# Reshaping a nanobody against a ferritin-like protein

The nanobody covers a mostly helical surface on a ferritin-like domain-containing protein from Eubacteriales. This surface offers an acidic stretch, a lysine and a hydrophobic patch built around two phenylalanines.

Target: MANSTMPEKSLTMLEDMLGAESMAVKKYHFYAANCTDPNLKTICEKAEQMHRKHFDTMFQYLNSYASQSN

Starting nanobody: QLQLVESGGGLVQPGGSLRLSCAASGFTFSSYAMAWVRQPHGKGLEYIATINDDGDFTYYSDSVKGRFTISRDNAKNTLYLQMNSLKPEDTAMYYCARLGSGGGGSSGYKGQGTQVTVSS

In silico complex, binder last:
Amino acid sequence: MANSTMPEKSLTMLEDMLGAESMAVKKYHFYAANCTDPNLKTICEKAEQMHRKHFDTMFQYLNSYASQSN
Amino acid sequence: QLQLVESGGGLVQPGGSLRLSCAASGFTFSSYAMAWVRQPHGKGLEYIATINDDGDFTYYSDSVKGRFTISRDNAKNTLYLQMNSLKPEDTAMYYCARLGSGGGGSSGYKGQGTQVTVSS
């Protein structure tokens, strides 16, 4: 296995994580819109913004990573 | 089994527009986030746009933000990229890619690509 040091598995993981982060953004957005407990609503809103930030960071890293691969 | 077939590329002058399509088969298209990825000749890949499974979350790289629009039609298993205000630096092979876990072998895979050339 793995006679390569190329980051192909890392690219695949980053792509998978971007998918997961976008789904988390959608989920917390839905929960915040439907939550009536104001404290829980605030938690969900903050979680949505955290996942948006994670998406941005990982997208930028994916591009730095992908630009170095053939 | 998974197939992604890009089309719609061509030669266009600076400032022009093109609309790319990606026909998907061999997987449940509506369950996956998708991306457009481009590769200028002799250079690395650049992920330029993503869209989530039902189309209500999109994200763009700074290089294309405001000029390109990603969209999808889940009933037709098709992903789109509307490219406006094209520049010579947009010249590249364009691929669509599936994001997220799909079970073995997906690797976010791109098809053969469609060439976009922006030149006077």

All structures and binding changes here are computed predictions, with nothing measured in the lab. Numbering runs sequentially along each chain, without an antibody scheme.

Initially, binder Y47, T50, F57 and Y59 cover the patch around target F55 and F59. The binder's CDR2 loop meets target K26, and its CDR3 loop meets target E15. Each mutant is compared with the parent sequence, the best design so far.

## What does S to N at position 101 do?

Result: The modelled interface improves, and this mutant becomes the parent sequence. In CDR3, serine only grazes target D16. Asparagine makes a backbone-mediated hydrogen bond to D16 and rests against target M23, perhaps thanks to its longer reach. Binder N52 also gains contact with target S22.

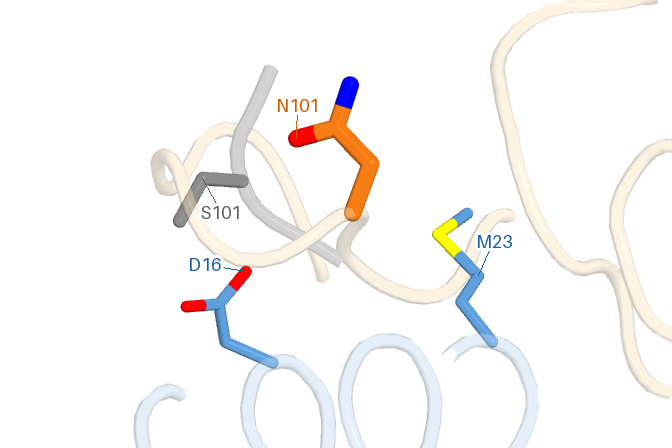
S to N at position 101, with the old binder overlaid on the new pose: old side chain gray, new orange, and target D16 and M23 blue. The close-ups each come from a single predicted structure, whose polar contacts are dashed; only those that persist from model to model count as bonds in the text.

## What about D to Q at position 56, Y to L at 59 and G to N at 100?

Result: The modelled interface deteriorates sharply. In the parent sequence, binder D56 touches target K26, binder Y59 lies against the phenylalanines and hydrogen-bonds to target D56, and binder G100 bonds backbone to backbone with target E15. The mutant cannot be placed reliably, so which contacts survive is unknown.

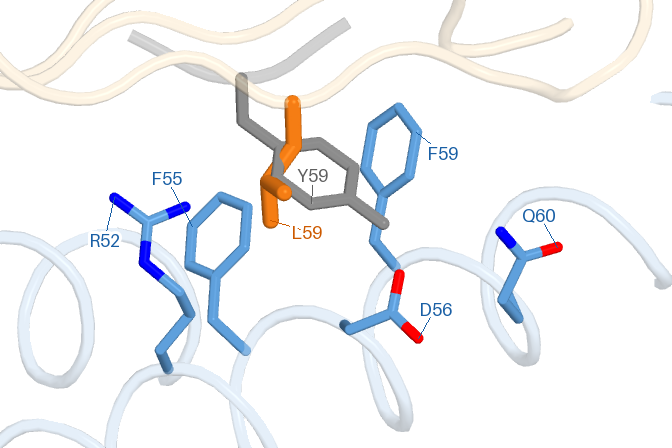
Y to L at position 59, with target F55, D56 and F59.

## How do Y to E at position 59, G to R at 100, G to F at 103 and G to R at 108 fare?

Result: They are predicted to destabilize the complex greatly, and no trustworthy pose emerges. Glutamate would put a charge beside the hydrophobic patch and the target's acidic D56. Replacing three glycines near target E15 and D16 could also crowd CDR3.

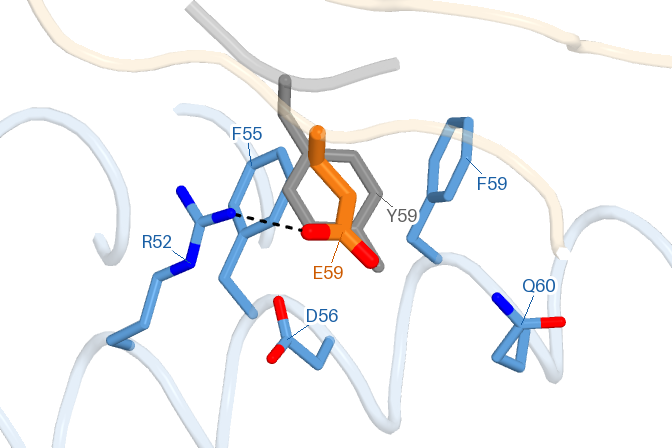
Y to E at position 59, with target F55, D56 and F59.

## What follows from N to Q at position 52, Y to Q at 59 and G to Y at 100?

Result: The modelled interface deteriorates badly, leaving the binding geometry uncertain. Binder N52 normally touches target S22. Lengthening it, removing the ring at 59 or adding bulk at 100 could each be responsible.

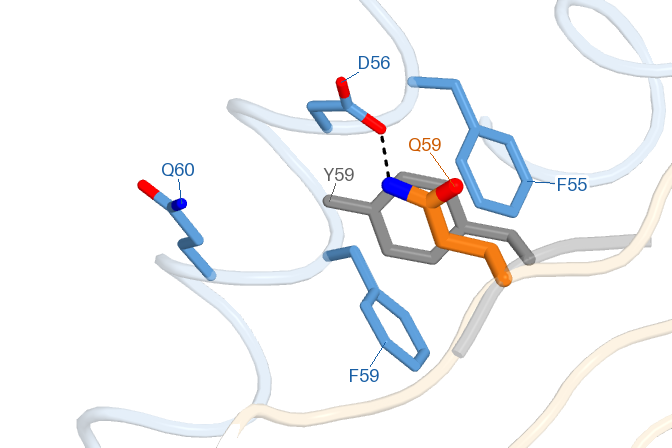
Y to Q at position 59, with target F55, D56 and F59.

## What does G to S at position 108 do?

Result: The modelled interface is essentially unchanged, so the parent sequence stays. Glycine barely reaches target E15, whereas serine hydrogen-bonds to target T12 and E15. The added bonds bring no evident benefit, possibly because polar groups must give up water to form them.

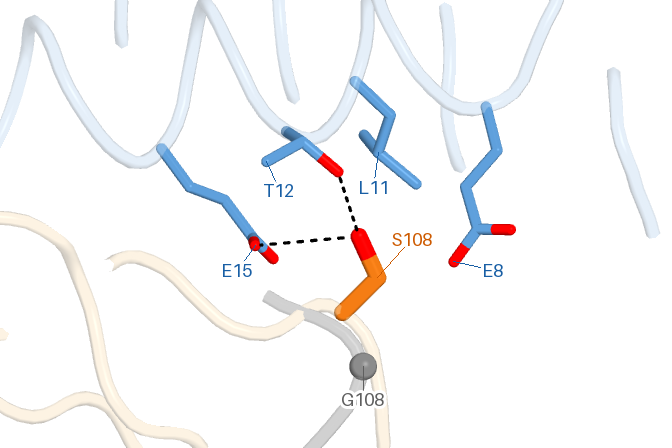
G to S at position 108, with target E8, L11, T12 and E15.

## What about D to E at position 56, F to Y at 57, G to S at 100 and S to Y at 107?

Result: This mutant is predicted to destabilize the complex, and its placement is unreliable. Binder F57 ordinarily sits against target S22, V25 and F55, where an added hydroxyl may fit poorly. Tyrosine at 107 might also disrupt serine's hydrogen bond to target E15.

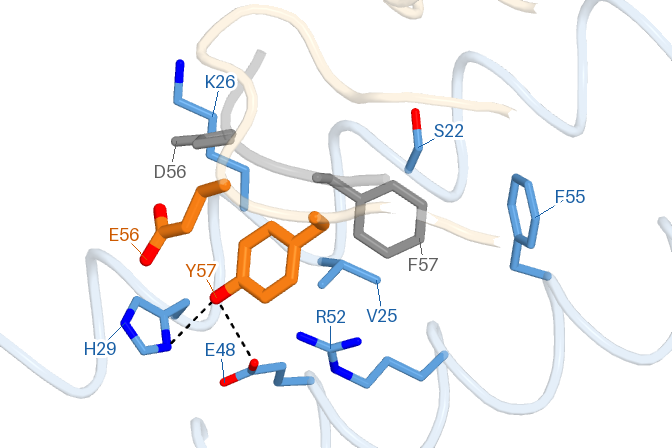
F to Y at position 57 and D to E at 56, with target S22, V25, K26 and F55.

## How do F to H at position 57, L to K at 99 and S to N at 107 fare?

Result: The modelled interface deteriorates severely. Binder L99 and S107 contact target E15 in the parent sequence, so lysine might seem a natural partner, but no dependable pose forms. Histidine's greater polarity may also suit the hydrophobic neighbours of position 57 poorly.

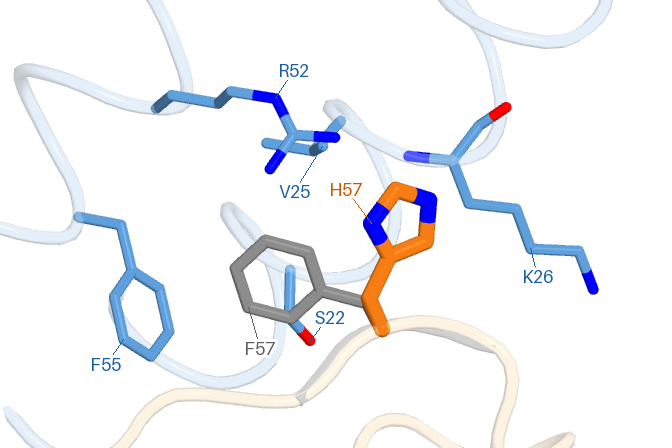
F to H at position 57, overlaid on the earlier design's pose, with target S22, V25 and F55.

## What comes of T to V at position 50, D to A at 54, G to S at 102 and G to D at 103?

Result: Together they are predicted to stabilize the complex, and all carry forward. Valine keeps threonine's contacts with target F55 and F59 while swapping a hydroxyl for a methyl, plausibly a better match. Binder A54 gives up a salt bridge to target K26, S102 loses glycine's backbone bond to target D16, and D103 makes no lasting contact.

Elsewhere, binder A33, F57 and S107 gain contacts with target G19, K26 and D16 respectively, while binder L45 and N101 lose backbone bonds. No single mutation can take the credit.

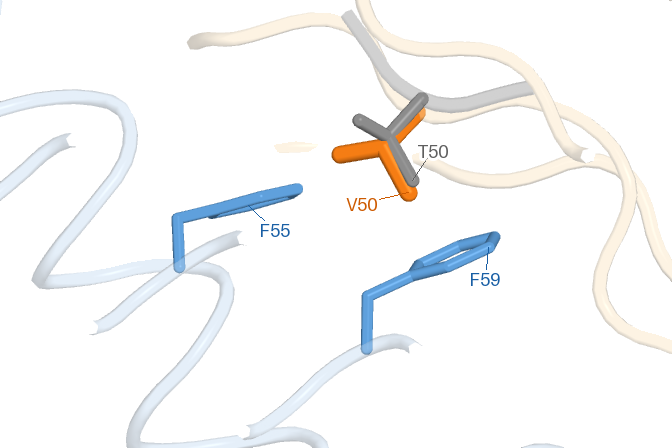
T to V at position 50, with target F55 and F59.

## What does G to S at position 108 do in this background?

Result: Predicted stability holds about level, and glycine stays. Its backbone hydrogen bond to target E15 gives way to a glancing contact, and binder S107 loses a bond to the backbone of target T12.

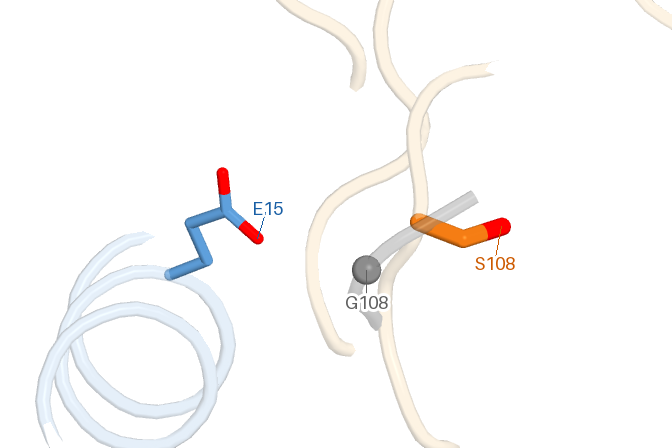
G to S at position 108, with target E15.

## What about A to Q at position 33, D to M at 53 and G to A at 100?

Result: The modelled interface improves, giving a new parent sequence. In CDR1, Q33 keeps alanine's contact with target G19 and adds hydrogen bonds to the target backbone at E15 and G19. Binder A100 retains a backbone bond to E15 and now nestles against target T12 and E15. Position 53 loses contact with target M23.

Binder L45 regains its backbone bonds to target A66 and S67, while binder Y47 and N52 release target E15 and S22 respectively. Positions 33 and 100 are plausible contributors, though neither is tested alone.

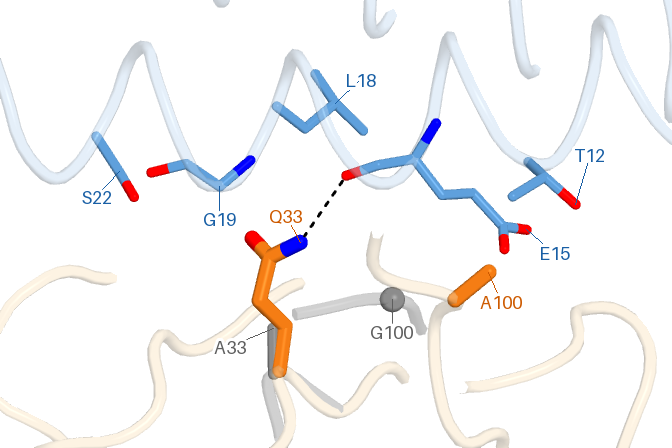
G to A at position 100 and A to Q at 33, with the old binder overlaid on the new pose beside target T12, E15 and G19.

## How does S to R at position 102 fare?

Result: The modelled interface barely changes, and serine stays. S102 now hydrogen-bonds to target D16 through both backbone and side chain. Arginine keeps only the backbone bond and forms no salt bridge, despite its complementary charge.

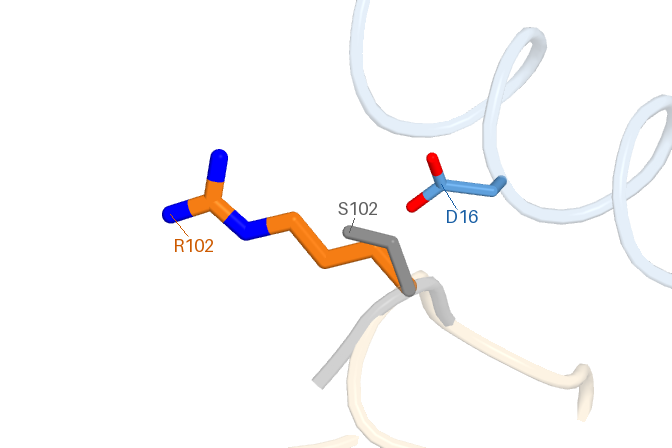
S to R at position 102, with target D16.

## What follows from Y to Q at position 59, A to S at 100, G to P at 105 and S to T at 107?

Result: The combination is predicted to destabilize the complex strongly. Binder Q59 still touches both phenylalanines and hydrogen-bonds to target D56, but no longer packs against that aspartate. Binder S100 adds a bond to target E15, positions 105 and 107 remain peripheral, and binder L45, S61 and S102 lose contacts. These modest shifts do not fully explain the drop.

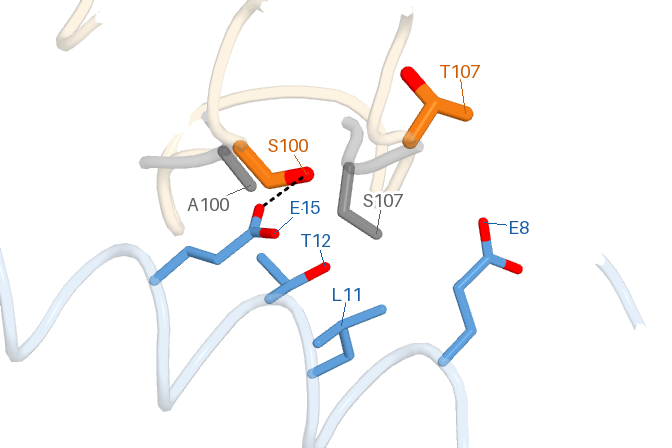
A to S at position 100 and S to T at 107, with target E8, L11, T12 and E15.

## What about Y to L at position 59, N to K at 101 and S to H at 102?

Result: The modelled interface deteriorates steeply. Leucine reaches both phenylalanines but loses target D56, and binder S61 leaves target F59. Position 101 stays marginal, while H102 trades a hydrogen bond to target D16 for packing. Hydrophobicity alone may be insufficient at 59.

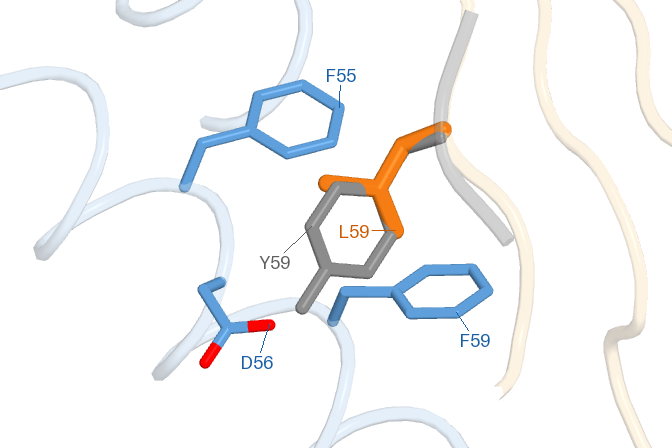
Y to L at position 59, with target F55, D56 and F59.

## What does D to W at position 56 do?

Result: This single mutation is predicted to destabilize the complex greatly. Binder D56 holds target K26 through a salt bridge and a backbone hydrogen bond. Tryptophan leans on target S22 and K26 but makes neither bond, and binder F57 loses K26 too. Lost charge pairing and added bulk probably both matter.

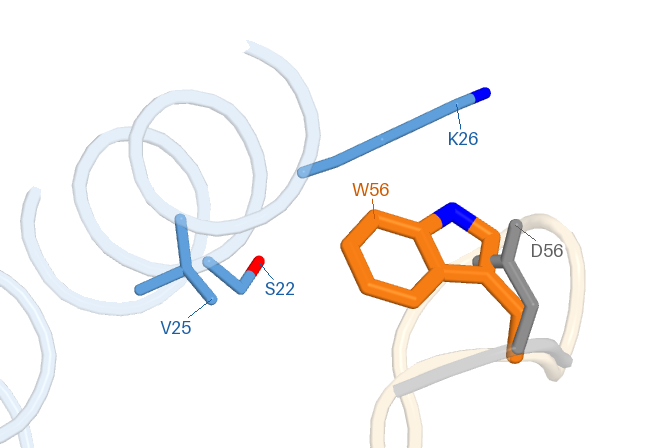
D to W at position 56, with target S22, V25 and K26.

## How does G to D at position 105 fare?

Result: Predicted stability is about the same, so the parent sequence stays. Glycine only brushes target T12, and aspartate finds no steady partner. Binder S102 loses a hydrogen bond to target D16 at little apparent cost.

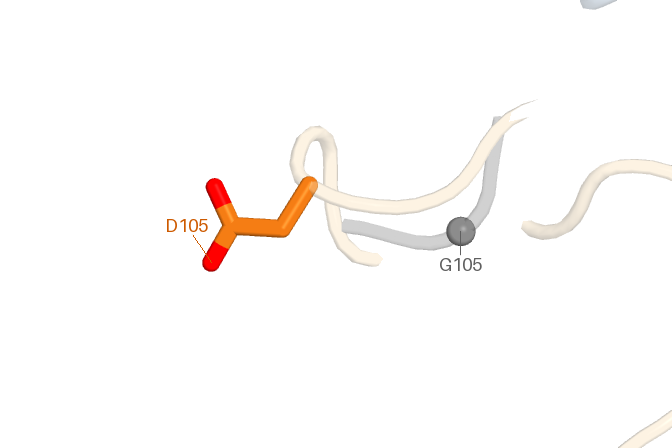
G to D at position 105, with the old binder overlaid on the new pose and no target residue near enough to draw.

## What comes of Q to W at position 33, F to Y at 57 and A to G at 100?

Result: The modelled interface deteriorates drastically, with no reliable pose to inspect. Tryptophan probably cannot reproduce glutamine's bonds to the target backbone, tyrosine adds a hydroxyl near target V25 and F55, and glycine removes the methyl beside target T12 and E15.

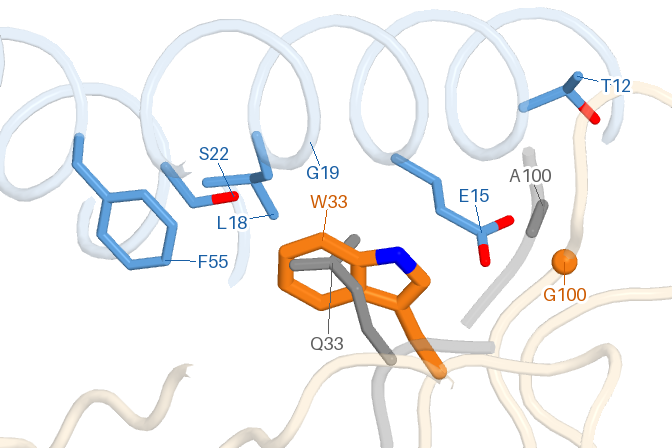
Q to W at position 33 and A to G at 100, with target T12, E15 and G19.

## What this target wants

The best design combines S to N at position 101, T to V at 50, D to A at 54, G to S at 102, G to D at 103, A to Q at 33, D to M at 53 and G to A at 100. Its modelled interface improves greatly on the start, although confidence in that interface is moderate.

Final nanobody: QLQLVESGGGLVQPGGSLRLSCAASGFTFSSYQMAWVRQPHGKGLEYIAVINMAGDFTYYSDSVKGRFTISRDNAKNTLYLQMNSLKPEDTAMYYCARLANSDGGSSGYKGQGTQVTVSS

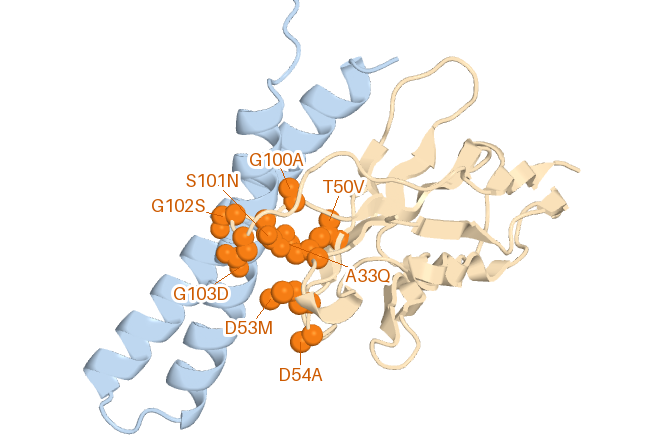
The final complex, with the target pale blue, the binder pale orange and side chains that differ from the start as orange spheres.

The predictions favor covering target F55 and F59 with aromatic and hydrophobic side chains, here binder Y47, V50, F57 and Y59, while the backbone of binder L45 holds target A66 and S67. Tyrosine at 59 offers both a ring and a hydrogen bond to target D56. Every mutant replacing binder Y59 or F57 fares worse, though always alongside other mutations.

Around that patch, the predictions favor aspartate at binder position 56 to pair with target K26. They also favor a combination that includes glutamine at 33 for the target backbone and a small alanine at 100 against target T12 and E15.

They argue against tryptophan at 56 and, less directly, bulky residues at 33 and 100. The polar or charged replacements tested singly at binder positions 102, 105 and 108 offer no predicted gain.